# Refining a nanobody against a bacterial DUF7352 protein

The target is a bacterial DUF7352 domain-containing protein, possibly a single domain of it: MQIWKFVLDPSVDPQAVKMPKGAEILTAREQGHNVCVWALVDPEAPTECRSFEVIGTGWEVPRRSRRYIGTAQIIDGSPLVFHVFEVM

The starting design is a nanobody (VHH): EVQLLESGGGEVQPGGSLRLSCAASGFTVEETQMSWYRQAPGKQREWVSTIYKTGRTAYAESVKGRFTISRDNAKNTLYLQMSSLRAEDTAVYYCAKLASYTVRPGTNVDDDYYWGQGTLVTVKP

Every structure and binding outcome here is computed, and none is measured. Residues are numbered sequentially along each chain, not by an antibody scheme.

The nanobody lays its CDR3 loop along a target strand, where binder Tyr101 and Val103 form backbone hydrogen bonds with target Val7 and Lys5. From CDR1 and CDR2, Gln33, Tyr52, Lys53 and Arg56 gather around the target loop carrying Asp9 and Pro10. The framework joins in too, with Trp47 resting against target His33, Asp76 and Leu80. Each trial mutates the binder, starting from the best design so far, and is judged against that design.

## 1. Position 101

Honestly, the mutant with phenylalanine in place of Tyr101 looks like a step backward in the prediction. Tyrosine hydrogen-bonds to target Asp9 and pairs with the backbone of target Val7, whereas phenylalanine holds no steady contact. Only a hydroxyl separates them, which suggests that this group helps seat the whole residue.

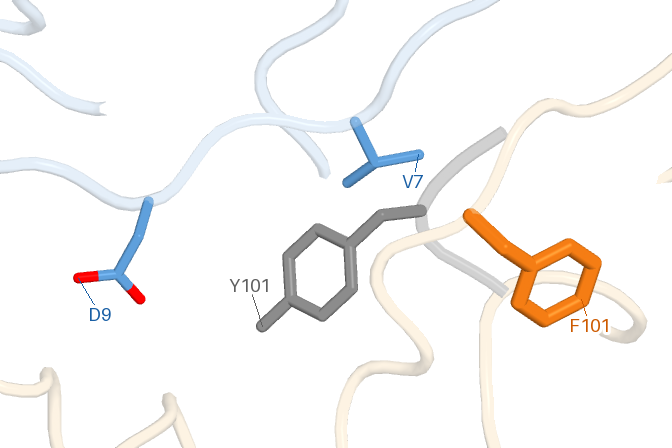
Phenylalanine (orange) in place of Tyr101 (gray), with target Val7 and Asp9 (blue). Each close-up shows one of several predicted models, with close polar atoms joined by dashes; the text counts only contacts that most of the models share.

## 2. Position 33

The variant with leucine in place of Gln33, modelled with the target, seems no different as a binder. Glutamine's hydrogen bonds to target Leu8 and Asp9 give way to glancing contacts, while binder Lys53 gains a backbone hydrogen bond to Asp9. The glutamine's bonds appear replaceable.

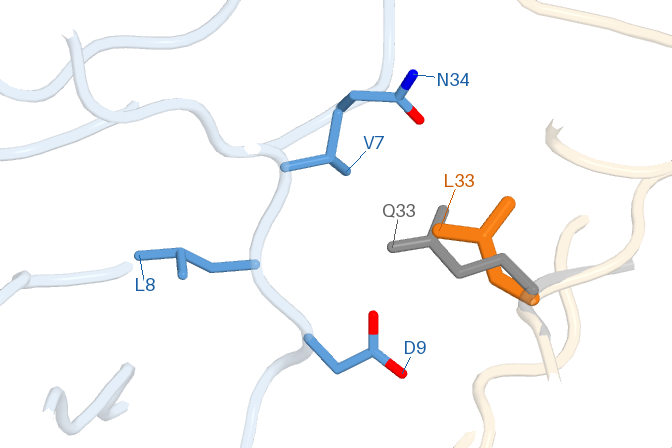
Leucine in place of Gln33, with target Val7, Leu8, Asp9 and Asn34.

## 3. Positions 52 and 98

The verdict on leucine in place of Tyr52 and valine in place of Leu98 is reduced predicted binding. Leu52 lies against target Asp9 and Pro10, and Val98 still reaches target Val7, but the pose shifts and binder Gln33 loses its hydrogen bonds. Either smaller side chain could be responsible.

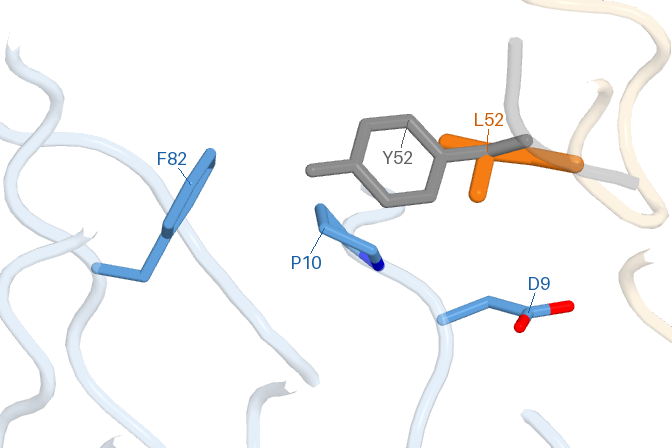
Leucine in place of Tyr52, with target Asp9, Pro10 and Phe82.

## 4. Positions 52 and 105

With glutamate in place of Tyr52 and glycine in place of Pro105, the interface is expected to weaken. Glu52 still meets target Pro10, while Gly105 gives up proline's contacts with target Gln2 and Trp4. A negative charge near target Asp9 may be unwelcome, though this pairing cannot separate the two effects.

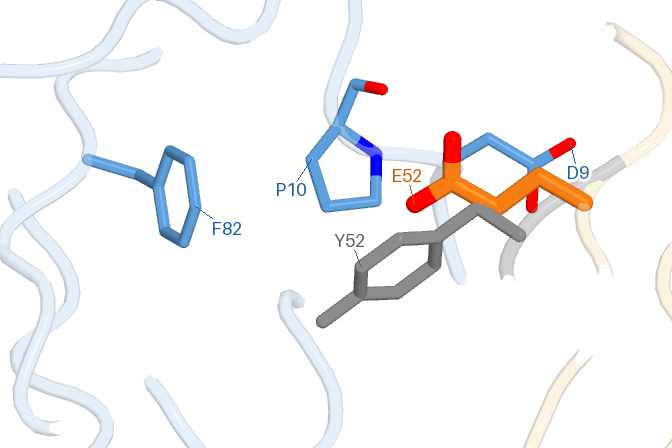
Glutamate in place of Tyr52, with target Asp9, Pro10 and Phe82.

## 5. Positions 54 and 101

Once arginine stands in place of Thr54 and leucine in place of Tyr101, the modelled interaction is undermined. Position 54 only grazes the target before and after. Leu101 loses tyrosine's hold on target Val7 and Asp9, and the nanobody shifts. This echoes trial 1, although the arginine may contribute.

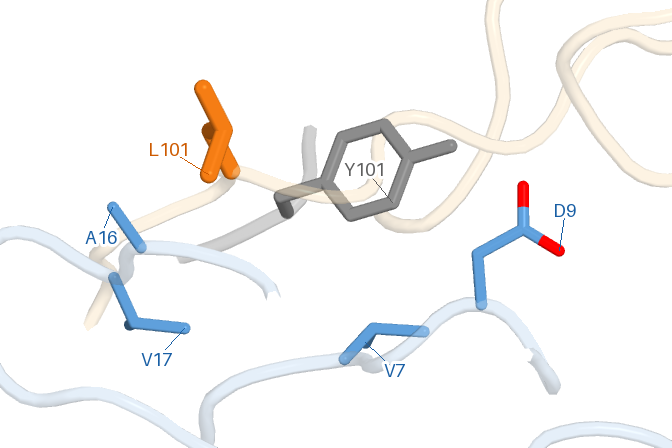
Leucine in place of Tyr101, with target Val7, Asp9, Ala16 and Val17.

## 6. Positions 52, 54 and 102

The mutant with histidine in place of Tyr52, glutamine in place of Thr54 and valine in place of Thr102 honestly looks like a wash in the model. His52 hydrogen-bonds to target Asp9 and Gln54 leans on it, but binder Gln33 trades its bonds for one to target Asn34. Val102 sits against target Trp4 and Phe6, as the similarly shaped threonine does. Gains and losses may cancel.

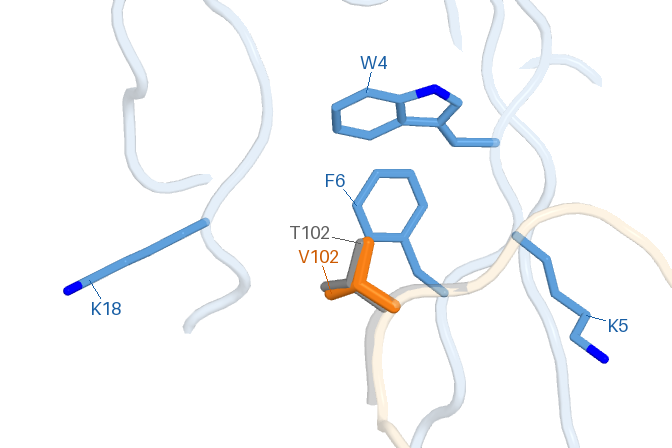
Valine in place of Thr102, with target Trp4, Lys5, Phe6 and Lys18.

## 7. Position 52

Modelled in the complex, the variant with tryptophan in place of Tyr52 is seemingly a stronger binder. The larger ring covers target Asp9 as well as Pro10, binder Ala58 meets target Leu80, and binder Gln33 switches to target Asn34. Leucine and histidine also reach both loop residues, so any advantage probably lies in the breadth of the aromatic face. Trp52 is carried forward.

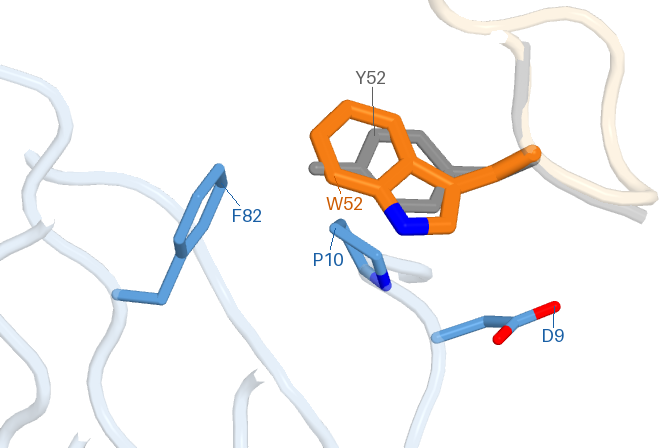
Tryptophan in place of Tyr52, with target Asp9, Pro10 and Phe82.

## 8. Position 104

For lysine in place of Arg104, the computed verdict is unchanged binding. Both long, positively charged side chains lie against target Trp4, and its ring appears to accept either. Arginine stays.

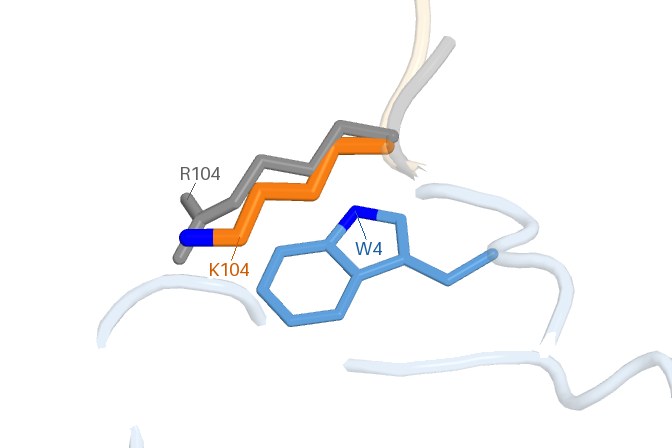
Lysine in place of Arg104, with target Trp4.

## 9. Position 101

With tryptophan in place of Tyr101, the interface is predicted to become far weaker. The new residue merely brushes target Lys5 and Phe6, and the hydrogen bonds to target Val7 and Asp9 disappear. Some framework contacts go too. The bulkier ring apparently cannot occupy tyrosine's seat.

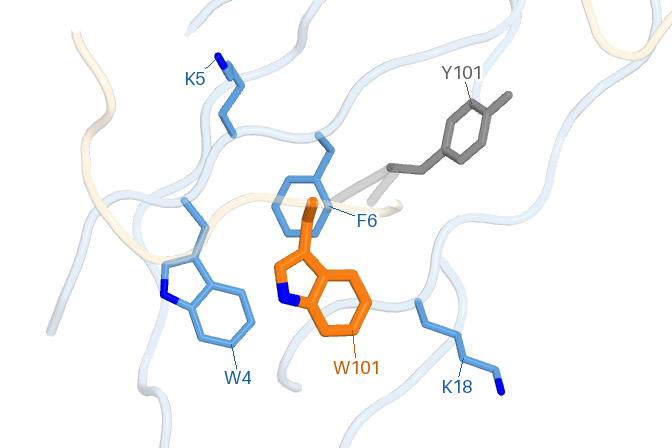
Tryptophan in place of Tyr101, with target Trp4, Lys5 and Phe6, the old binder laid onto the new pose.

## 10. Position 101

Putting alanine in place of Tyr101 severely undermines the predicted interaction. The backbone bond to target Val7 survives, but the packing and the hydrogen bond to target Asp9 do not. Backbone pairing alone seems insufficient here.

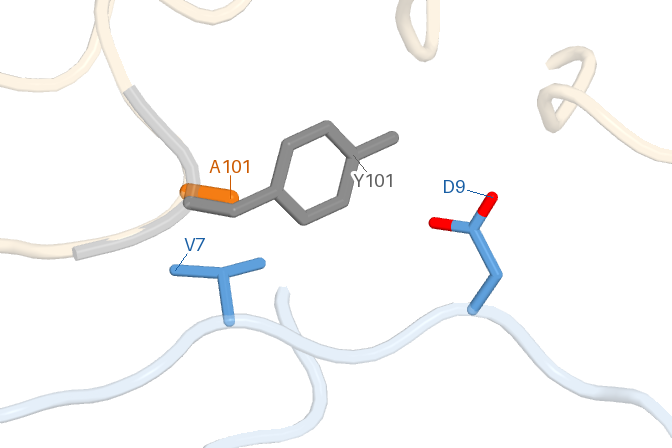
Alanine in place of Tyr101, with target Val7 and Asp9.

## 11. Positions 31, 53 and 104

Honestly, the mutant with aspartate in place of Glu31, arginine in place of Lys53 and lysine in place of Arg104 looks like an improvement in the prediction. Where Lys53 hardly reaches target Asp9, Arg53 makes a salt bridge and a backbone hydrogen bond. Neither Asp31 nor Lys104 holds a steady contact, so arginine is a plausible cause, though this trial does not isolate it. All three mutations are kept.

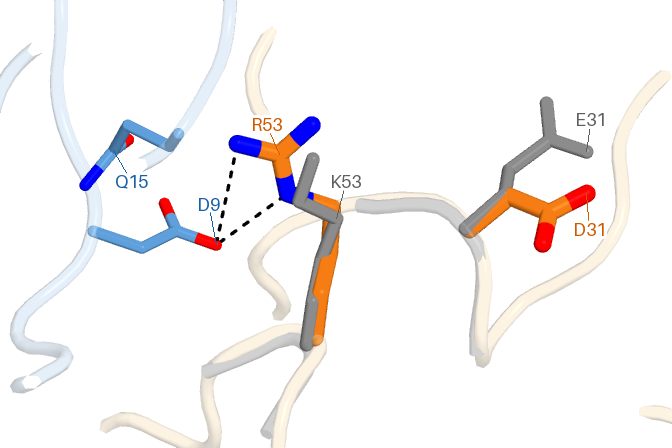
Arginine in place of Lys53 and aspartate in place of Glu31, with target Asp9 and Gln15.

## 12. Positions 53, 98 and 103

The variant with phenylalanine in place of Arg53, methionine in place of Leu98 and isoleucine in place of Val103 is modelled as a far weaker binder. Phe53 touches target Asp9 and Gln15 but cannot form a salt bridge, and Met98 only skims target Val7. Ile103 retains valine's contacts. Lost charge pairing, looser packing or both may outweigh new contacts elsewhere in CDR2.

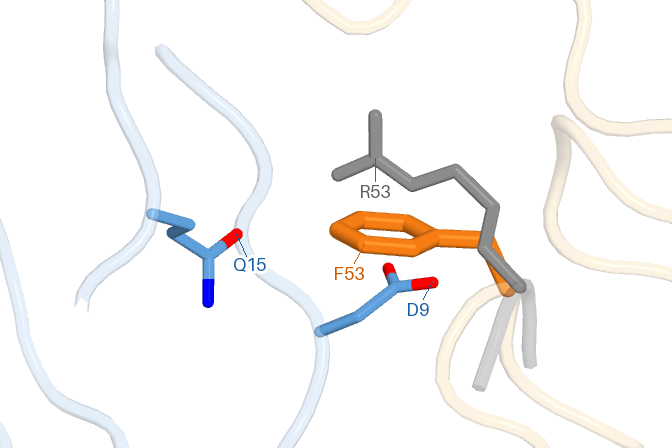
Phenylalanine in place of Arg53, with target Asp9 and Gln15.

## 13. Positions 53 and 113

The verdict on lysine in place of Arg53 and asparagine in place of Tyr113 is sharply reduced predicted binding. The original residues bond to target Asp9 and Asn34, respectively. The variant cannot be placed reliably on the target, so there are no new contacts to explain the drop.

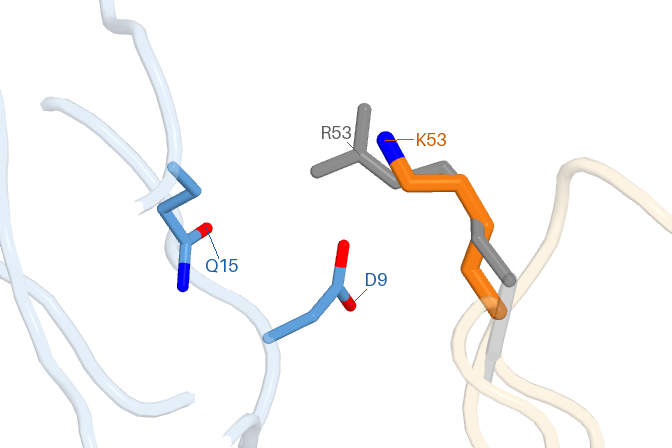
Lysine in place of Arg53, with target Asp9 and Gln15.

## 14. Positions 33 and 105

With leucine in place of Gln33 and glycine in place of Pro105, the interface is expected to strengthen. The contacts do not readily explain why: a hydrogen bond to target Asn34 and packing against target Trp4 are lost, while binder Arg53 gains packing against target Asp9. Both mutations appear in earlier trials that bring no gain, so context may matter. The pair joins the best design so far.

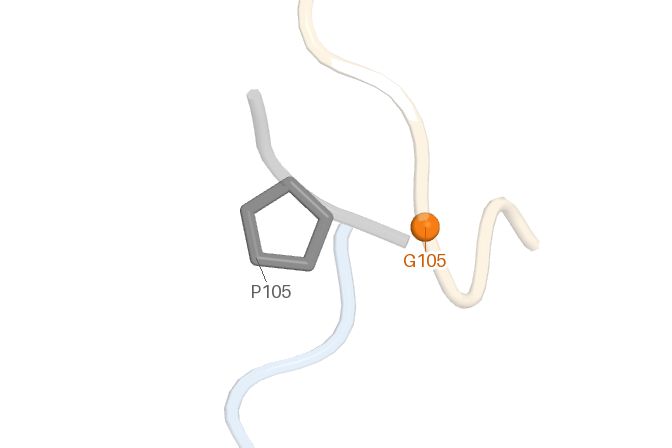
Glycine in place of Pro105, the old binder laid onto the new pose, with no target residue close enough to draw.

## 15. Positions 102, 103 and 104

Once valine is in place of Thr102, isoleucine in place of Val103 and proline in place of Lys104, the computed interaction is preserved at about the same level. Contacts with target Trp4, Lys5 and Phe6 persist, including the backbone bond. This stretch seems to tolerate nonpolar replacements, but none is adopted.

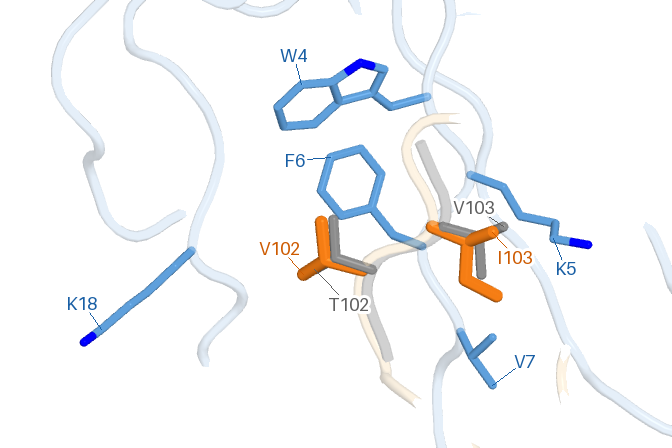
Valine in place of Thr102 and isoleucine in place of Val103, with target Trp4, Lys5, Phe6 and Val7.

## 16. Position 53

The mutant with lysine in place of Arg53 honestly looks like a large step backward in the model. Arginine's grip on target Asp9 gives way to a complex with no dependable pose. Its flat guanidinium group may engage the carboxylate in a way that lysine's amine cannot. Earlier designs do dock with Lys53, so this dependence may reflect the mutations accumulated since.

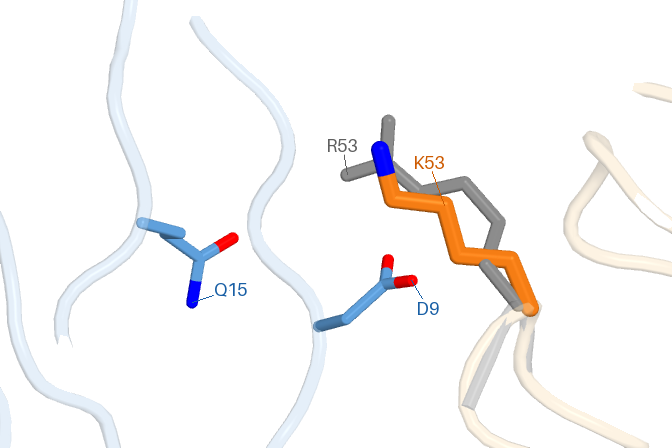
Lysine in place of Arg53, laid onto the earlier design's pose, with target Asp9 and Gln15.

## 17. Positions 56 and 98

Modelled with the target, the variant with lysine in place of Arg56 and phenylalanine in place of Leu98 seems a much weaker binder. Arg56 normally rests on target Pro10 and Trp59, and Leu98 on target Val7. Lost packing or crowding is conceivable, but the variant's placement is too uncertain to tell.

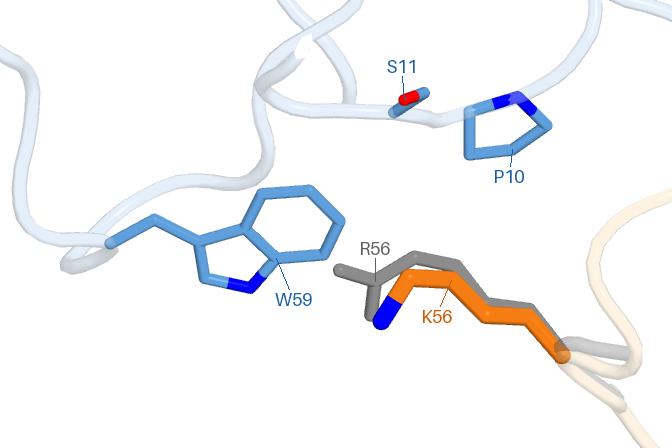
Lysine in place of Arg56, laid onto the earlier design's pose, with target Pro10, Ser11 and Trp59.

## 18. Position 103

For glutamate in place of Val103, the predicted verdict is greatly reduced binding. Despite its complementary charge, glutamate loses both the packing and the backbone bond with target Lys5, and only grazes target Trp4. Valine and isoleucine keep those contacts, perhaps because beta-branched side chains favor an extended strand.

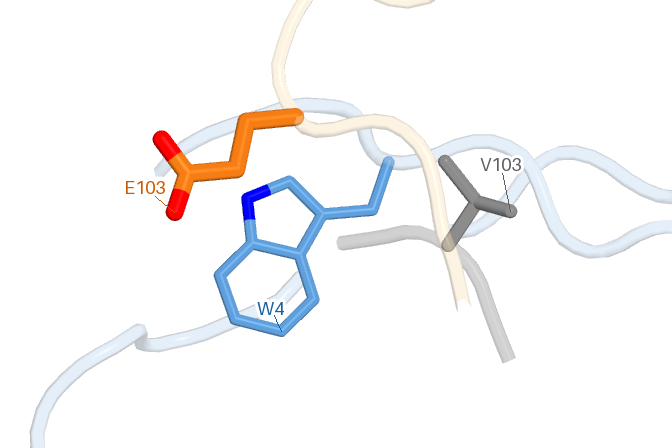
Glutamate in place of Val103, with target Trp4, the old binder laid onto the new pose.

## 19. Position 102

With methionine in place of Thr102, the interface is predicted to be neither stronger nor weaker. Methionine lies against target Trp4 and Phe6 just as threonine and valine do, suggesting that this aromatic surface accepts several shapes. Threonine stays.

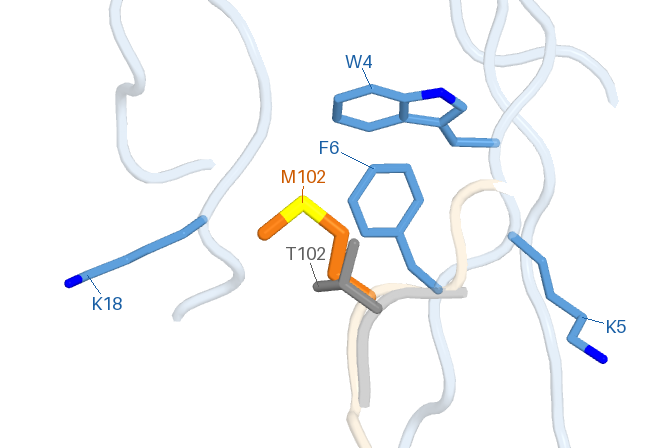
Methionine in place of Thr102, with target Trp4, Lys5, Phe6 and Lys18.

## The final design and what the target wants

The best design overall comes from trial 14: EVQLLESGGGEVQPGGSLRLSCAASGFTVEDTLMSWYRQAPGKQREWVSTIWRTGRTAYAESVKGRFTISRDNAKNTLYLQMSSLRAEDTAVYYCAKLASYTVKGGTNVDDDYYWGQGTLVTVKP

It carries Asp31, Leu33, Trp52, Arg53, Lys104 and Gly105. It is predicted to bind far better than the starting design, and its interface is modelled with confidence.

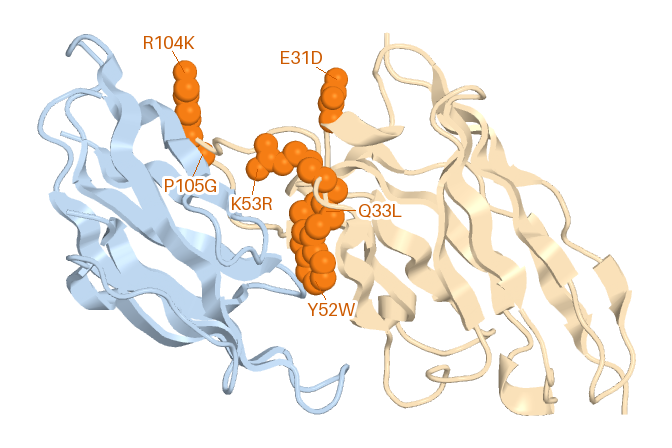
The final complex, with the target pale blue, the binder pale orange and side chains that differ from the start as orange spheres.

The predictions favor a CDR3 that pairs with the target strand from Trp4 to Val7. Binder position 101 calls for tyrosine, which combines ring packing with a hydrogen bond to target Asp9. Position 103 suits a beta-branched nonpolar residue, while 102 and 104 are more permissive.

At the target's Asp9 and Pro10 loop, the predictions favor a broad tryptophan ring at binder position 52 and a salt-bridging arginine at 53. Binder Arg56, Leu98 and Tyr113 seem worth retaining, although they are changed only alongside other residues. The changes to avoid are replacing Tyr101, putting glutamate at 103 and giving up Arg53, even for a lysine of the same charge.